# Side-chain swaps in a minibinder against an actinomycete esterase

Target, an esterase from Actinomycetes: MTNASQYAPVELIATEIDEDAVVRSDPDRMRSAPIVLLLHGLGSDEDDLAGLVPFLPTDFTYASLRGIYRYVQGYAWFEMPMDPARPEALQASAAAVESWSAAQDAPVVGAIGFSQGGALALQLLRRDPHAVDFVVNLSGFPFPAPMLGDSALAEVSPPVLWGHGGMDPHFADGREEAVRDFLSTHTRLEEERRPQLGHAVDEVELRALASFLQRRAADTRG

Starting binder, 63 residues: GEAERRRMLRLLAAFDEGRIARLEVEASVMAADGSPQGNRLAASARTDIRHIKVPLSSTRRQL

Co-folded model of the target and the binder:
Amino acid sequence: MTNASQYAPVELIATEIDEDAVVRSDPDRMRSAPIVLLLHGLGSDEDDLAGLVPFLPTDFTYASLRGIYRYVQGYAWFEMPMDPARPEALQASAAAVESWSAAQDAPVVGAIGFSQGGALALQLLRRDPHAVDFVVNLSGFPFPAPMLGDSALAEVSPPVLWGHGGMDPHFADGREEAVRDFLSTHTRLEEERRPQLGHAVDEVELRALASFLQRRAADTRG
Amino acid sequence: GEAERRRMLRLLAAFDEGRIARLEVEASVMAADGSPQGNRLAASARTDIRHIKVPLSSTRRQL
Repeated sequence: MTNASQYAPVELIATEIDEDAVVRSDPDRMRSAPIVLLLHGLGSDEDDLAGLVPFLPTDFTYASLRGIYRYVQGYAWFEMPMDPARPEALQASAAAVESWSAAQDAPVVGAIGFSQGGALALQLLRRDPHAVDFVVNLSGFPFPAPMLGDSALAEVSPPVLWGHGGMDPHFADGREEAVRDFLSTHTRLEEERRPQLGHAVDEVELRALASFLQRRAADTRG
Repeated sequence: GEAERRRMLRLLAAFDEGRIARLEVEASVMAADGSPQGNRLAASARTDIRHIKVPLSSTRRQL
């Protein structure tokens, strides 16, 4: 039986983050206050996770970035399904995010990613364990291949929150345990597993996210 | 409190509604040429929509 991918192809549309598409929670403060990135999922855009910002701590400012690939009528960071032999799109997206982050007046201290955006957030740490101080991985997963930076990441062991649903098909067939094994051996893992949740974010996960960020803000002040 | 919780639930419902709307557009675009491959992709997107509608329904009942 031949199975076609259940995903459309992606088309590269930029090599850098589109500055005109960045959604900022507080542009005036972002020049001096610490920045947390928001990284959307496949086929989505910069307005997606920005919709949750009103519930998040104002100790940070939030910058929601648009993916550098086109997917149907939206955007993407890399093609799906993931091919372990082909990390090039993910690496190009990580490089674009790194370049954007380096150009900011204030430090980029964290990243929140949903689904493939979570994979991108984790990839930033796998490329440089000091790229950000913390990651929130919502329903995401590491790219399924070893990275040269993984040993260094395990030594630094930065805090990572992983929120996910027990009914999410992305974590079926042993994949949940594989993702937990990777995160627990390479990061200071906090896990919020929602047994009845699918590929989504629920009330408990959003509270866990806000609490995690509050603790990260207190860490940097003190 | 209850007011903060209701505000949070409204944000989550809007988040899910946005995802469904994008998937509906995606399915429509994928199915537009009538090809077997386009129809399979559209069916996959509609399956994802059904998976989101279940928890969204629960969120809405609490509002």

The binder meets the esterase with two helices. Helix 1 lies across a mostly nonpolar patch formed by target Leu49, Leu52, Pro54, Phe55 and Leu206, bordered by the acidic Asp48 and Glu203. It also reaches target Phe114 on a strand and the loops around Ser44, Val72 and His199. Helix 2 rests against target Gln6 and Tyr7.

All structures and outcomes here are computed, and none has been confirmed by experiment. Each step compares a variant with the current lead, which is initially the starting binder.

## 1. E4F/R5H

As a result of E4F/R5H, predicted affinity falls sharply. In the current lead, binder Glu4 on helix 1 only grazes target Phe55, while binder Arg5 lies against target Glu203 and forms a salt bridge with it.

The variant cannot be placed reliably on the target. Histidine is shorter than arginine and mostly neutral, so losing the bridge is a plausible cause, though the two swaps cannot be separated. Neither is kept.

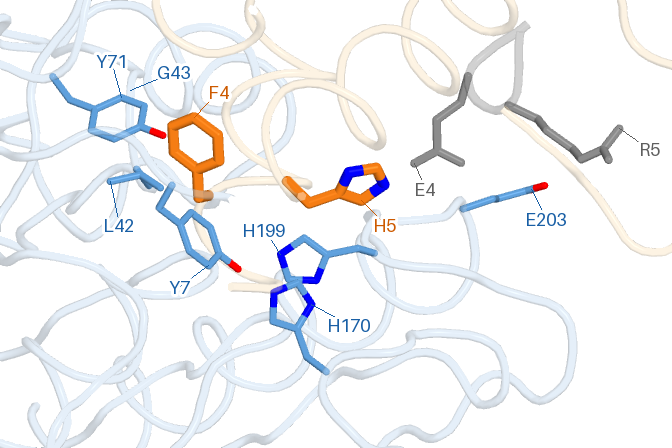
E4F/R5H laid onto the current lead's pose, with old side chains in gray, new ones in orange and target residues, including Tyr7, His199 and Glu203, in blue. In every panel, a dashed line is a polar contact in that particular model; some don't hold up in repeat predictions, and the text doesn't count them.

## 2. F15M

Per the prediction, F15M appears to compromise binding. Binder Phe15, midway along helix 1, sits against target Asp48, Leu49 and Leu52. Methionine retains only Leu52, and binder Arg19 also loses its contact with target Phe114. A thin, flexible chain probably covers this patch less well than a broad ring. Phe15 stays.

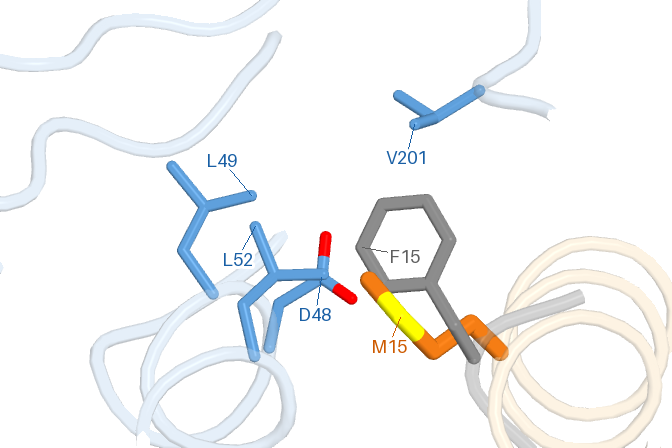
F15M with target Asp48, Leu49, Leu52 and Val201.

## 3. R7I

The modelled outcome of R7I is a much less stable complex. Binder Arg7 on helix 1 rests on target Pro54 and hydrogen-bonds to its backbone. The variant yields no dependable pose, but an isoleucine side chain cannot donate that hydrogen bond, which may account for the drop. The swap is discarded.

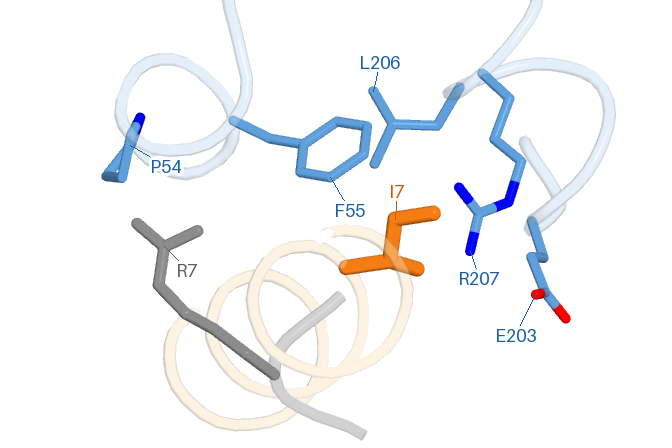
R7I overlaid on the current lead's pose, with target Pro54, Phe55 and Glu203.

## 4. R19K

Think of R19K as a major downgrade to predicted binding. Binder Arg19 on helix 1 touches target Phe114 and donates a hydrogen bond to the backbone of target His199. With lysine, the binder's placement becomes uncertain. Since the positive charge is preserved, the reach and flat shape of arginine's guanidinium group seem to matter here. Arg19 is retained.

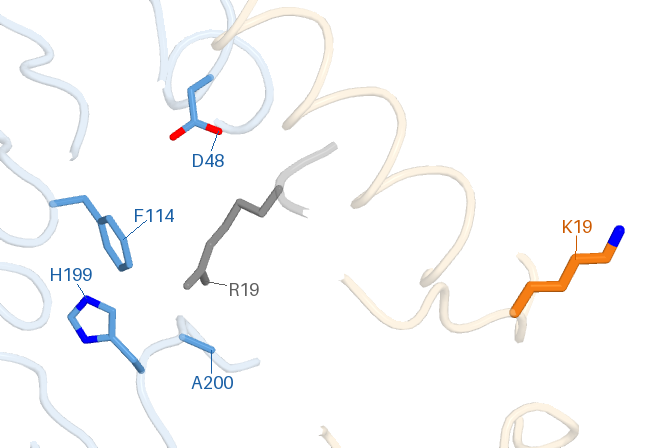
R19K superimposed on the current lead's pose, with target Asp48, Phe114, His199 and Ala200.

## 5. R7H

As a result of R7H, computed affinity drops steeply. The swap again removes the binder arginine that meets target Pro54, and no trustworthy pose emerges. Histidine can donate a hydrogen bond but, like isoleucine, is much shorter than arginine. Together the two variants suggest that this backbone contact needs a long donor. The current lead is unchanged.

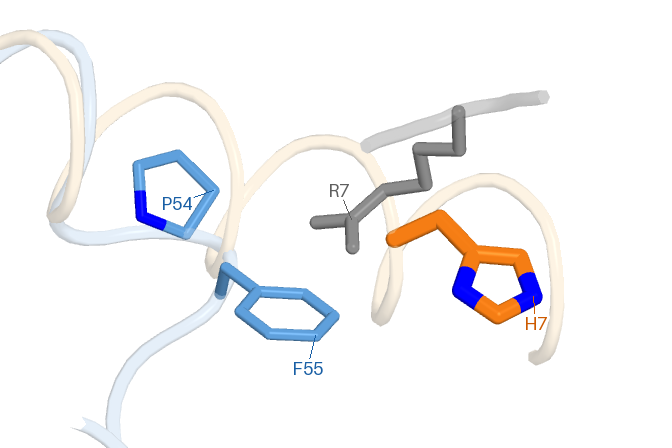
R7H laid onto the current lead's pose, with target Pro54 and Phe55.

## 6. F15N

According to the calculation, F15N appears to compromise binding severely. A small polar amide replaces the binder ring that covers target Asp48, Leu49 and Leu52, and the resulting pose is too uncertain to interpret. The loss exceeds that with methionine, consistent with a position that benefits from both bulk and nonpolar surface. The swap is dropped.

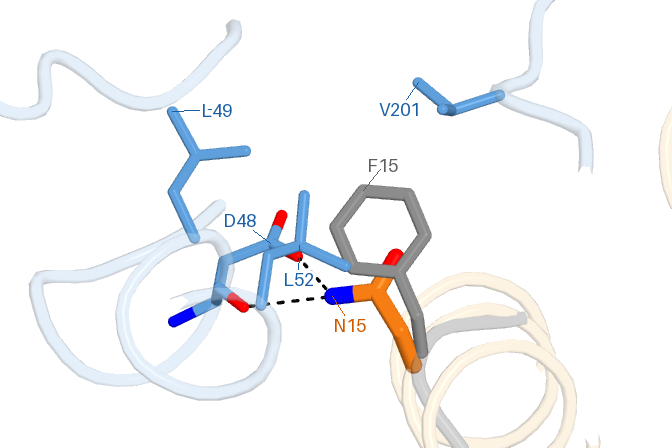
F15N with target Asp48, Leu49, Leu52 and Val201.

## 7. L41G

The predicted outcome of L41G is strong destabilization of the complex. Binder Leu41 on helix 2 leans against target Gln6 and Tyr7, whereas the variant has no reliable placement. Glycine removes the side chain and also tends to loosen helices, so either lost packing or a less stable helix could be responsible. Leu41 stays in the current lead.

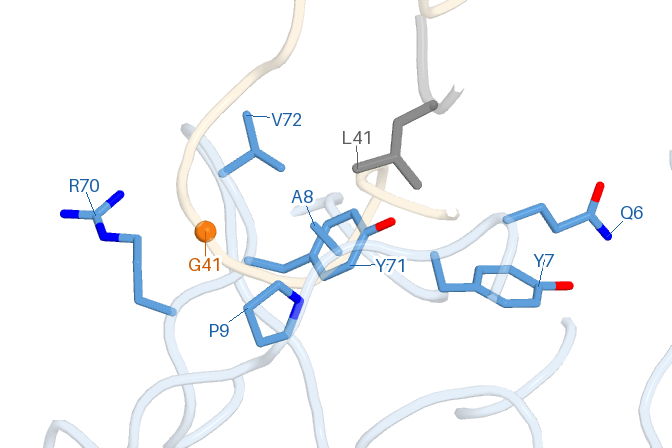
L41G overlaid on the current lead's pose, with target Gln6, Tyr7, Ala8 and Val72.

## 8. L12V

Think of L12V as a large downgrade to expected binding. Binder Leu12 on helix 1 nestles among target Val201, Asp202, Glu203 and Leu206. With valine, the prediction settles on no clear arrangement. Valine is still nonpolar, but it is shorter and branches next to the backbone, so it may both fall short of this surface and suit the helix less well. It is not carried forward.

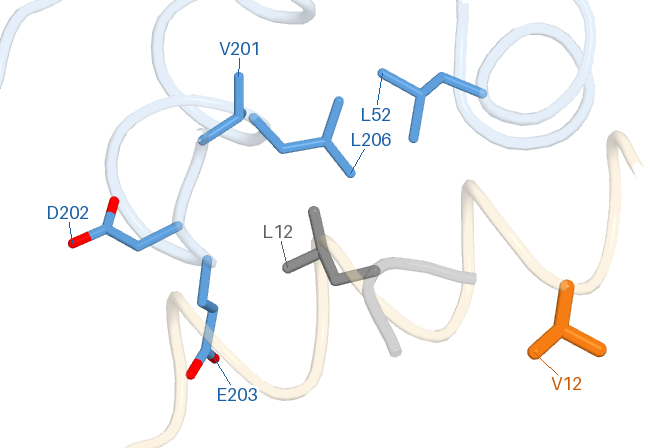
L12V superimposed on the current lead's pose, with target Val201, Asp202, Glu203 and Leu206.

## 9. D16L

As a result of D16L, predicted affinity increases. This helix 1 position makes little contact either way: binder Asp16 brushes target Ala200, and Leu16 brushes target Val201.

The larger changes lie elsewhere. Binder Arg19 gains a salt bridge with target Asp48, binder His51 hydrogen-bonds to the backbone of target His199, and binder Pro55 meets target Val201. Binder Met8 and Leu12 lose touch with target Leu206 and Asp202, respectively. One reading is that removing a negative charge a turn away from Arg19 frees it to pair with the acidic target. The D16L variant becomes the current lead.

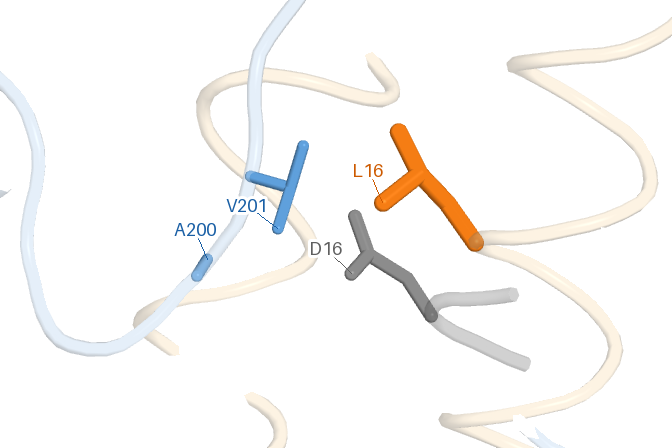
D16L with target Ala200 and Val201.

## 10. L9Y/R19L

Per the prediction, L9Y/R19L appears to weaken binding. On helix 1, binder Tyr9 lies against target Glu203 just as Leu9 does. Binder Leu19 still touches target Phe114 but gives up arginine's contact and salt bridge with target Asp48.

Binder His51 also loses target Gly198 and His199, and binder Pro55 loses target Val201, although binder Met8 and Leu12 gain some packing. The contacts point toward R19L as the cause, but the pair does not isolate it. Neither swap is kept.

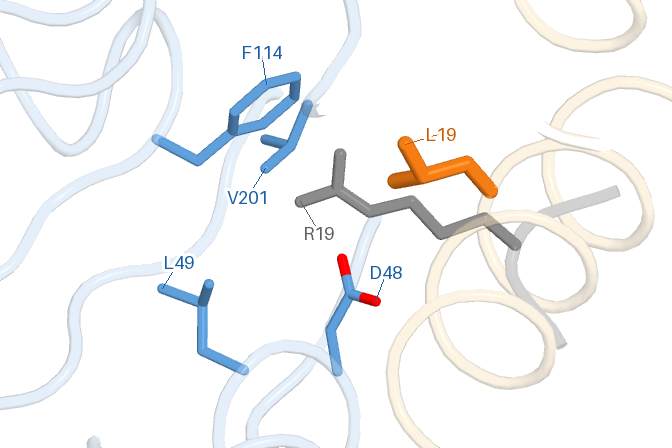
R19L with target Asp48, Leu49, Phe114 and Val201.

## 11. I52K

The computed outcome of I52K is a complex of about the same stability. Binder Ile52 on helix 2 only skims target His199 and Ala200. Lysine settles against Ala200 and hydrogen-bonds to the His199 backbone. Helix 1 picks up some packing as well, while binder Pro55 loses target Val201.

The added contacts bring no clear benefit, perhaps because ordering a flexible lysine and stripping away its water offsets them. The current lead keeps Ile52.

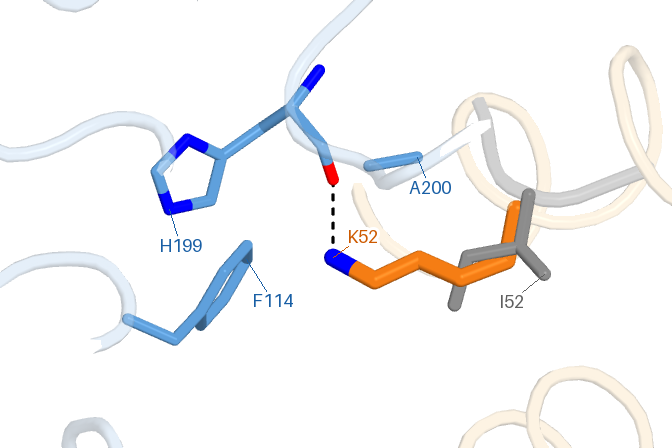
I52K with target Phe114, His199 and Ala200.

## 12. F15R/V29L

Think of F15R/V29L as a downgrade to modelled binding. Binder Arg15 forms a salt bridge with target Asp48 and touches target Phe114, but abandons target Leu49 and Leu52. Farther along helix 1, binder Leu29 meets target Gln73 as Val29 does.

The binder shifts, its Arg19 loses the bridge to Asp48, and its Leu11 leaves target Pro54. The new salt bridge therefore seems merely to replace an existing one while uncovering the two leucines, though V29L may contribute too. Both swaps are set aside.

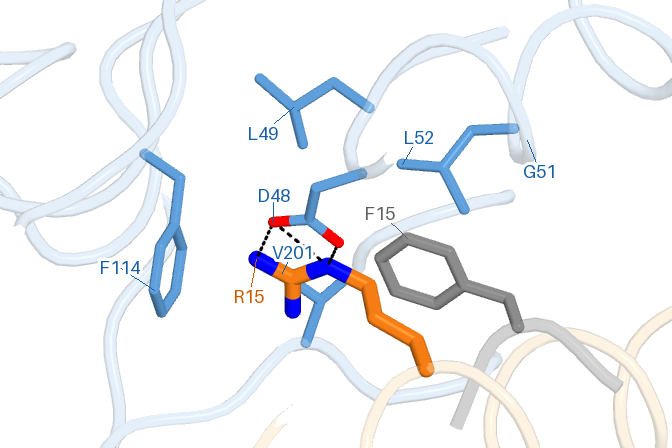
F15R with target Asp48, Leu49, Leu52 and Phe114.

## 13. L12F/L41I

As a result of L12F/L41I, computed affinity rises. In the current lead, binder Leu12 contacts target Glu203 and Leu206. Phe12 keeps both and extends to target Phe55, Val201 and Asp202. On helix 2, binder Ile41 meets target Gln6, Tyr7 and Ala8, as leucine does.

Elsewhere, binder Arg22 gains a salt bridge with target Asp45, and binder Val25 reaches target Gln73. Binder Arg5 no longer sits close to the like-charged target Arg207, and binder Leu9 eases off target Glu203. A larger ring spanning the nonpolar patch is a likely explanation, but neither swap is tested alone. Both enter the current lead.

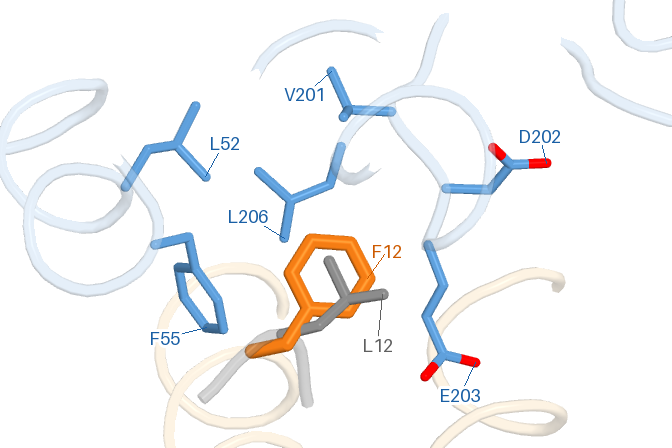
L12F with target Phe55, Val201, Asp202, Glu203 and Leu206.

## 14. L9H/F15I

According to the calculation, L9H/F15I appears to impair binding greatly. Binder His9 turns a glancing contact with target Glu203 into a hydrogen bond. Binder Ile15, however, scarcely reaches target Asp48, where Phe15 covers target Asp48, Leu49, Gly51 and Leu52.

The pose changes: binder Phe12 leaves target Phe55, and binder Arg19 and Arg22 stop packing against Asp48, although binder Gln37 gains a hydrogen bond to target Gln6. Given the single swaps at position 15, the missing ring is the likelier cause. Neither change is kept.

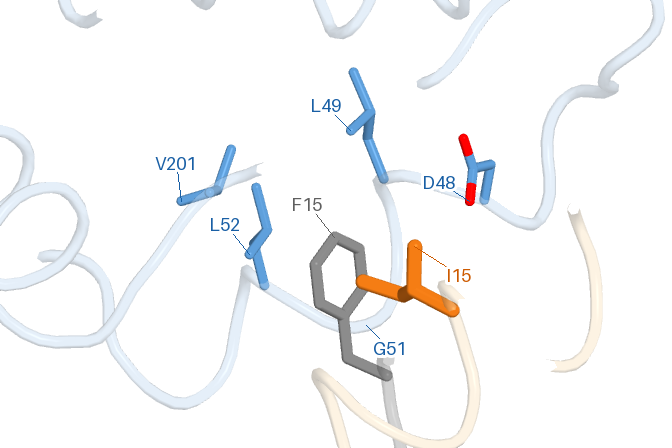
F15I with target Asp48, Leu49, Gly51 and Leu52.

## 15. L11I

The predicted outcome of L11I is essentially unchanged stability of the complex. At this helix 1 position, leucine and isoleucine both rest on target Pro54 and Phe55, with no contact changes elsewhere. The surface apparently accepts either branching pattern in a nonpolar side chain of this size. Binder Leu11 stays.

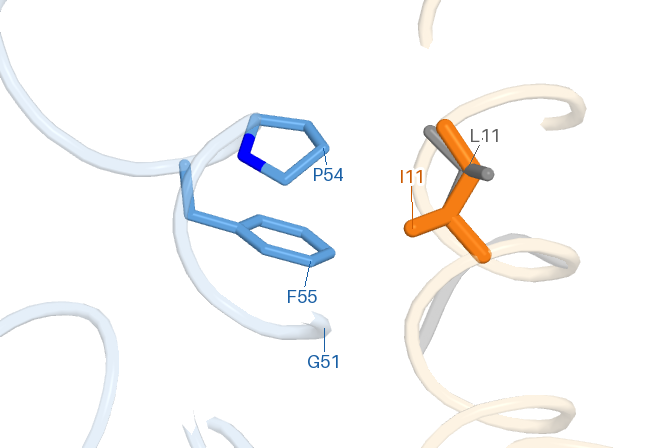
L11I with target Gly51, Pro54 and Phe55.

## 16. F12M/T59R

Think of F12M/T59R as a steep downgrade to predicted binding. Binder Met12 retains target Phe55 and Leu206 and adds Arg207, but loses Val201, Asp202 and Glu203. On helix 2, binder Thr59 hardly reaches target Glu203. Arg59 forms a salt bridge with it, but also brings positive charge close to target Arg207.

The binder moves, with its Phe15 drifting toward target Phe55 and Leu206, and both its Phe15 and Arg19 losing their packing against target Asp48. Loss of the ring, charge repulsion or both could be responsible. The pair is discarded.

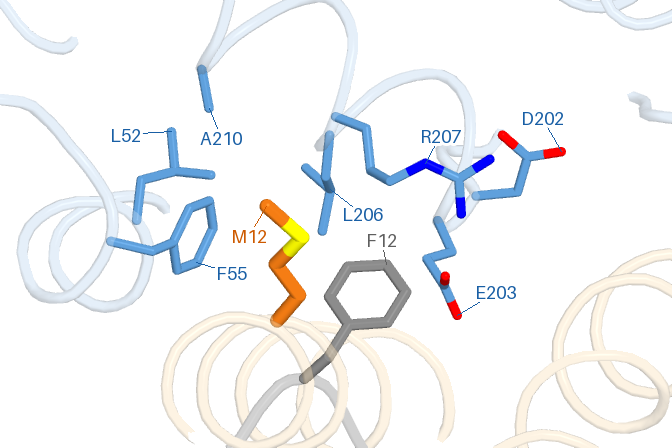
F12M with target Phe55, Asp202, Glu203, Leu206 and Arg207.

## The resulting design and what the target favors

The best-ranked design is the step 13 variant, which carries L12F/D16L/L41I and is predicted to bind far better than the starting binder, with a confidently modelled interface.

Final binder: GEAERRRMLRLFAAFLEGRIARLEVEASVMAADGSPQGNRIAASARTDIRHIKVPLSSTRRQL

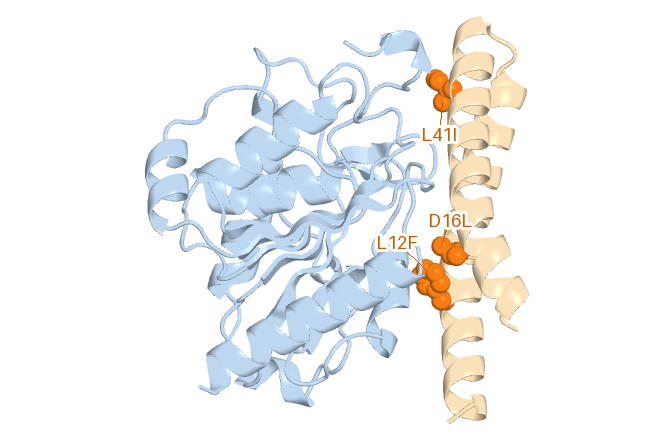
The whole final complex, with the target in pale blue, the binder in pale orange and the side chains that differ from the start as orange spheres.

The predictions favor an aromatic center on helix 1. Binder Phe15 covers the target helix from Asp48 to Leu52, and every variant that replaces it ranks lower. Binder position 12 favors a large nonpolar side chain: phenylalanine spans target Phe55, Val201 and Leu206 in the best design, whereas valine fares badly, as does methionine when paired with T59R. Binder position 11 accepts leucine or isoleucine, and so does position 41, which faces the target's N-terminal segment.

Beside that center, the predictions favor arginine at binder position 19, paired with target Asp48, and leucine over aspartate at position 16. Binder Arg22 and His51 add polar contacts to target Asp45, Asp48 and His199, though neither is varied. Binder Arg7 is strongly preferred to isoleucine or histidine in the starting design, even though it is not among the final design's main contacts.

The predictions argue against shrinking the central nonpolar side chains, placing glycine at position 41, or treating lysine as equivalent to arginine at position 19. They also caution against gaining a hydrogen bond or salt bridge at the expense of the aromatic packing, since each variant that makes this trade is expected to bind less well.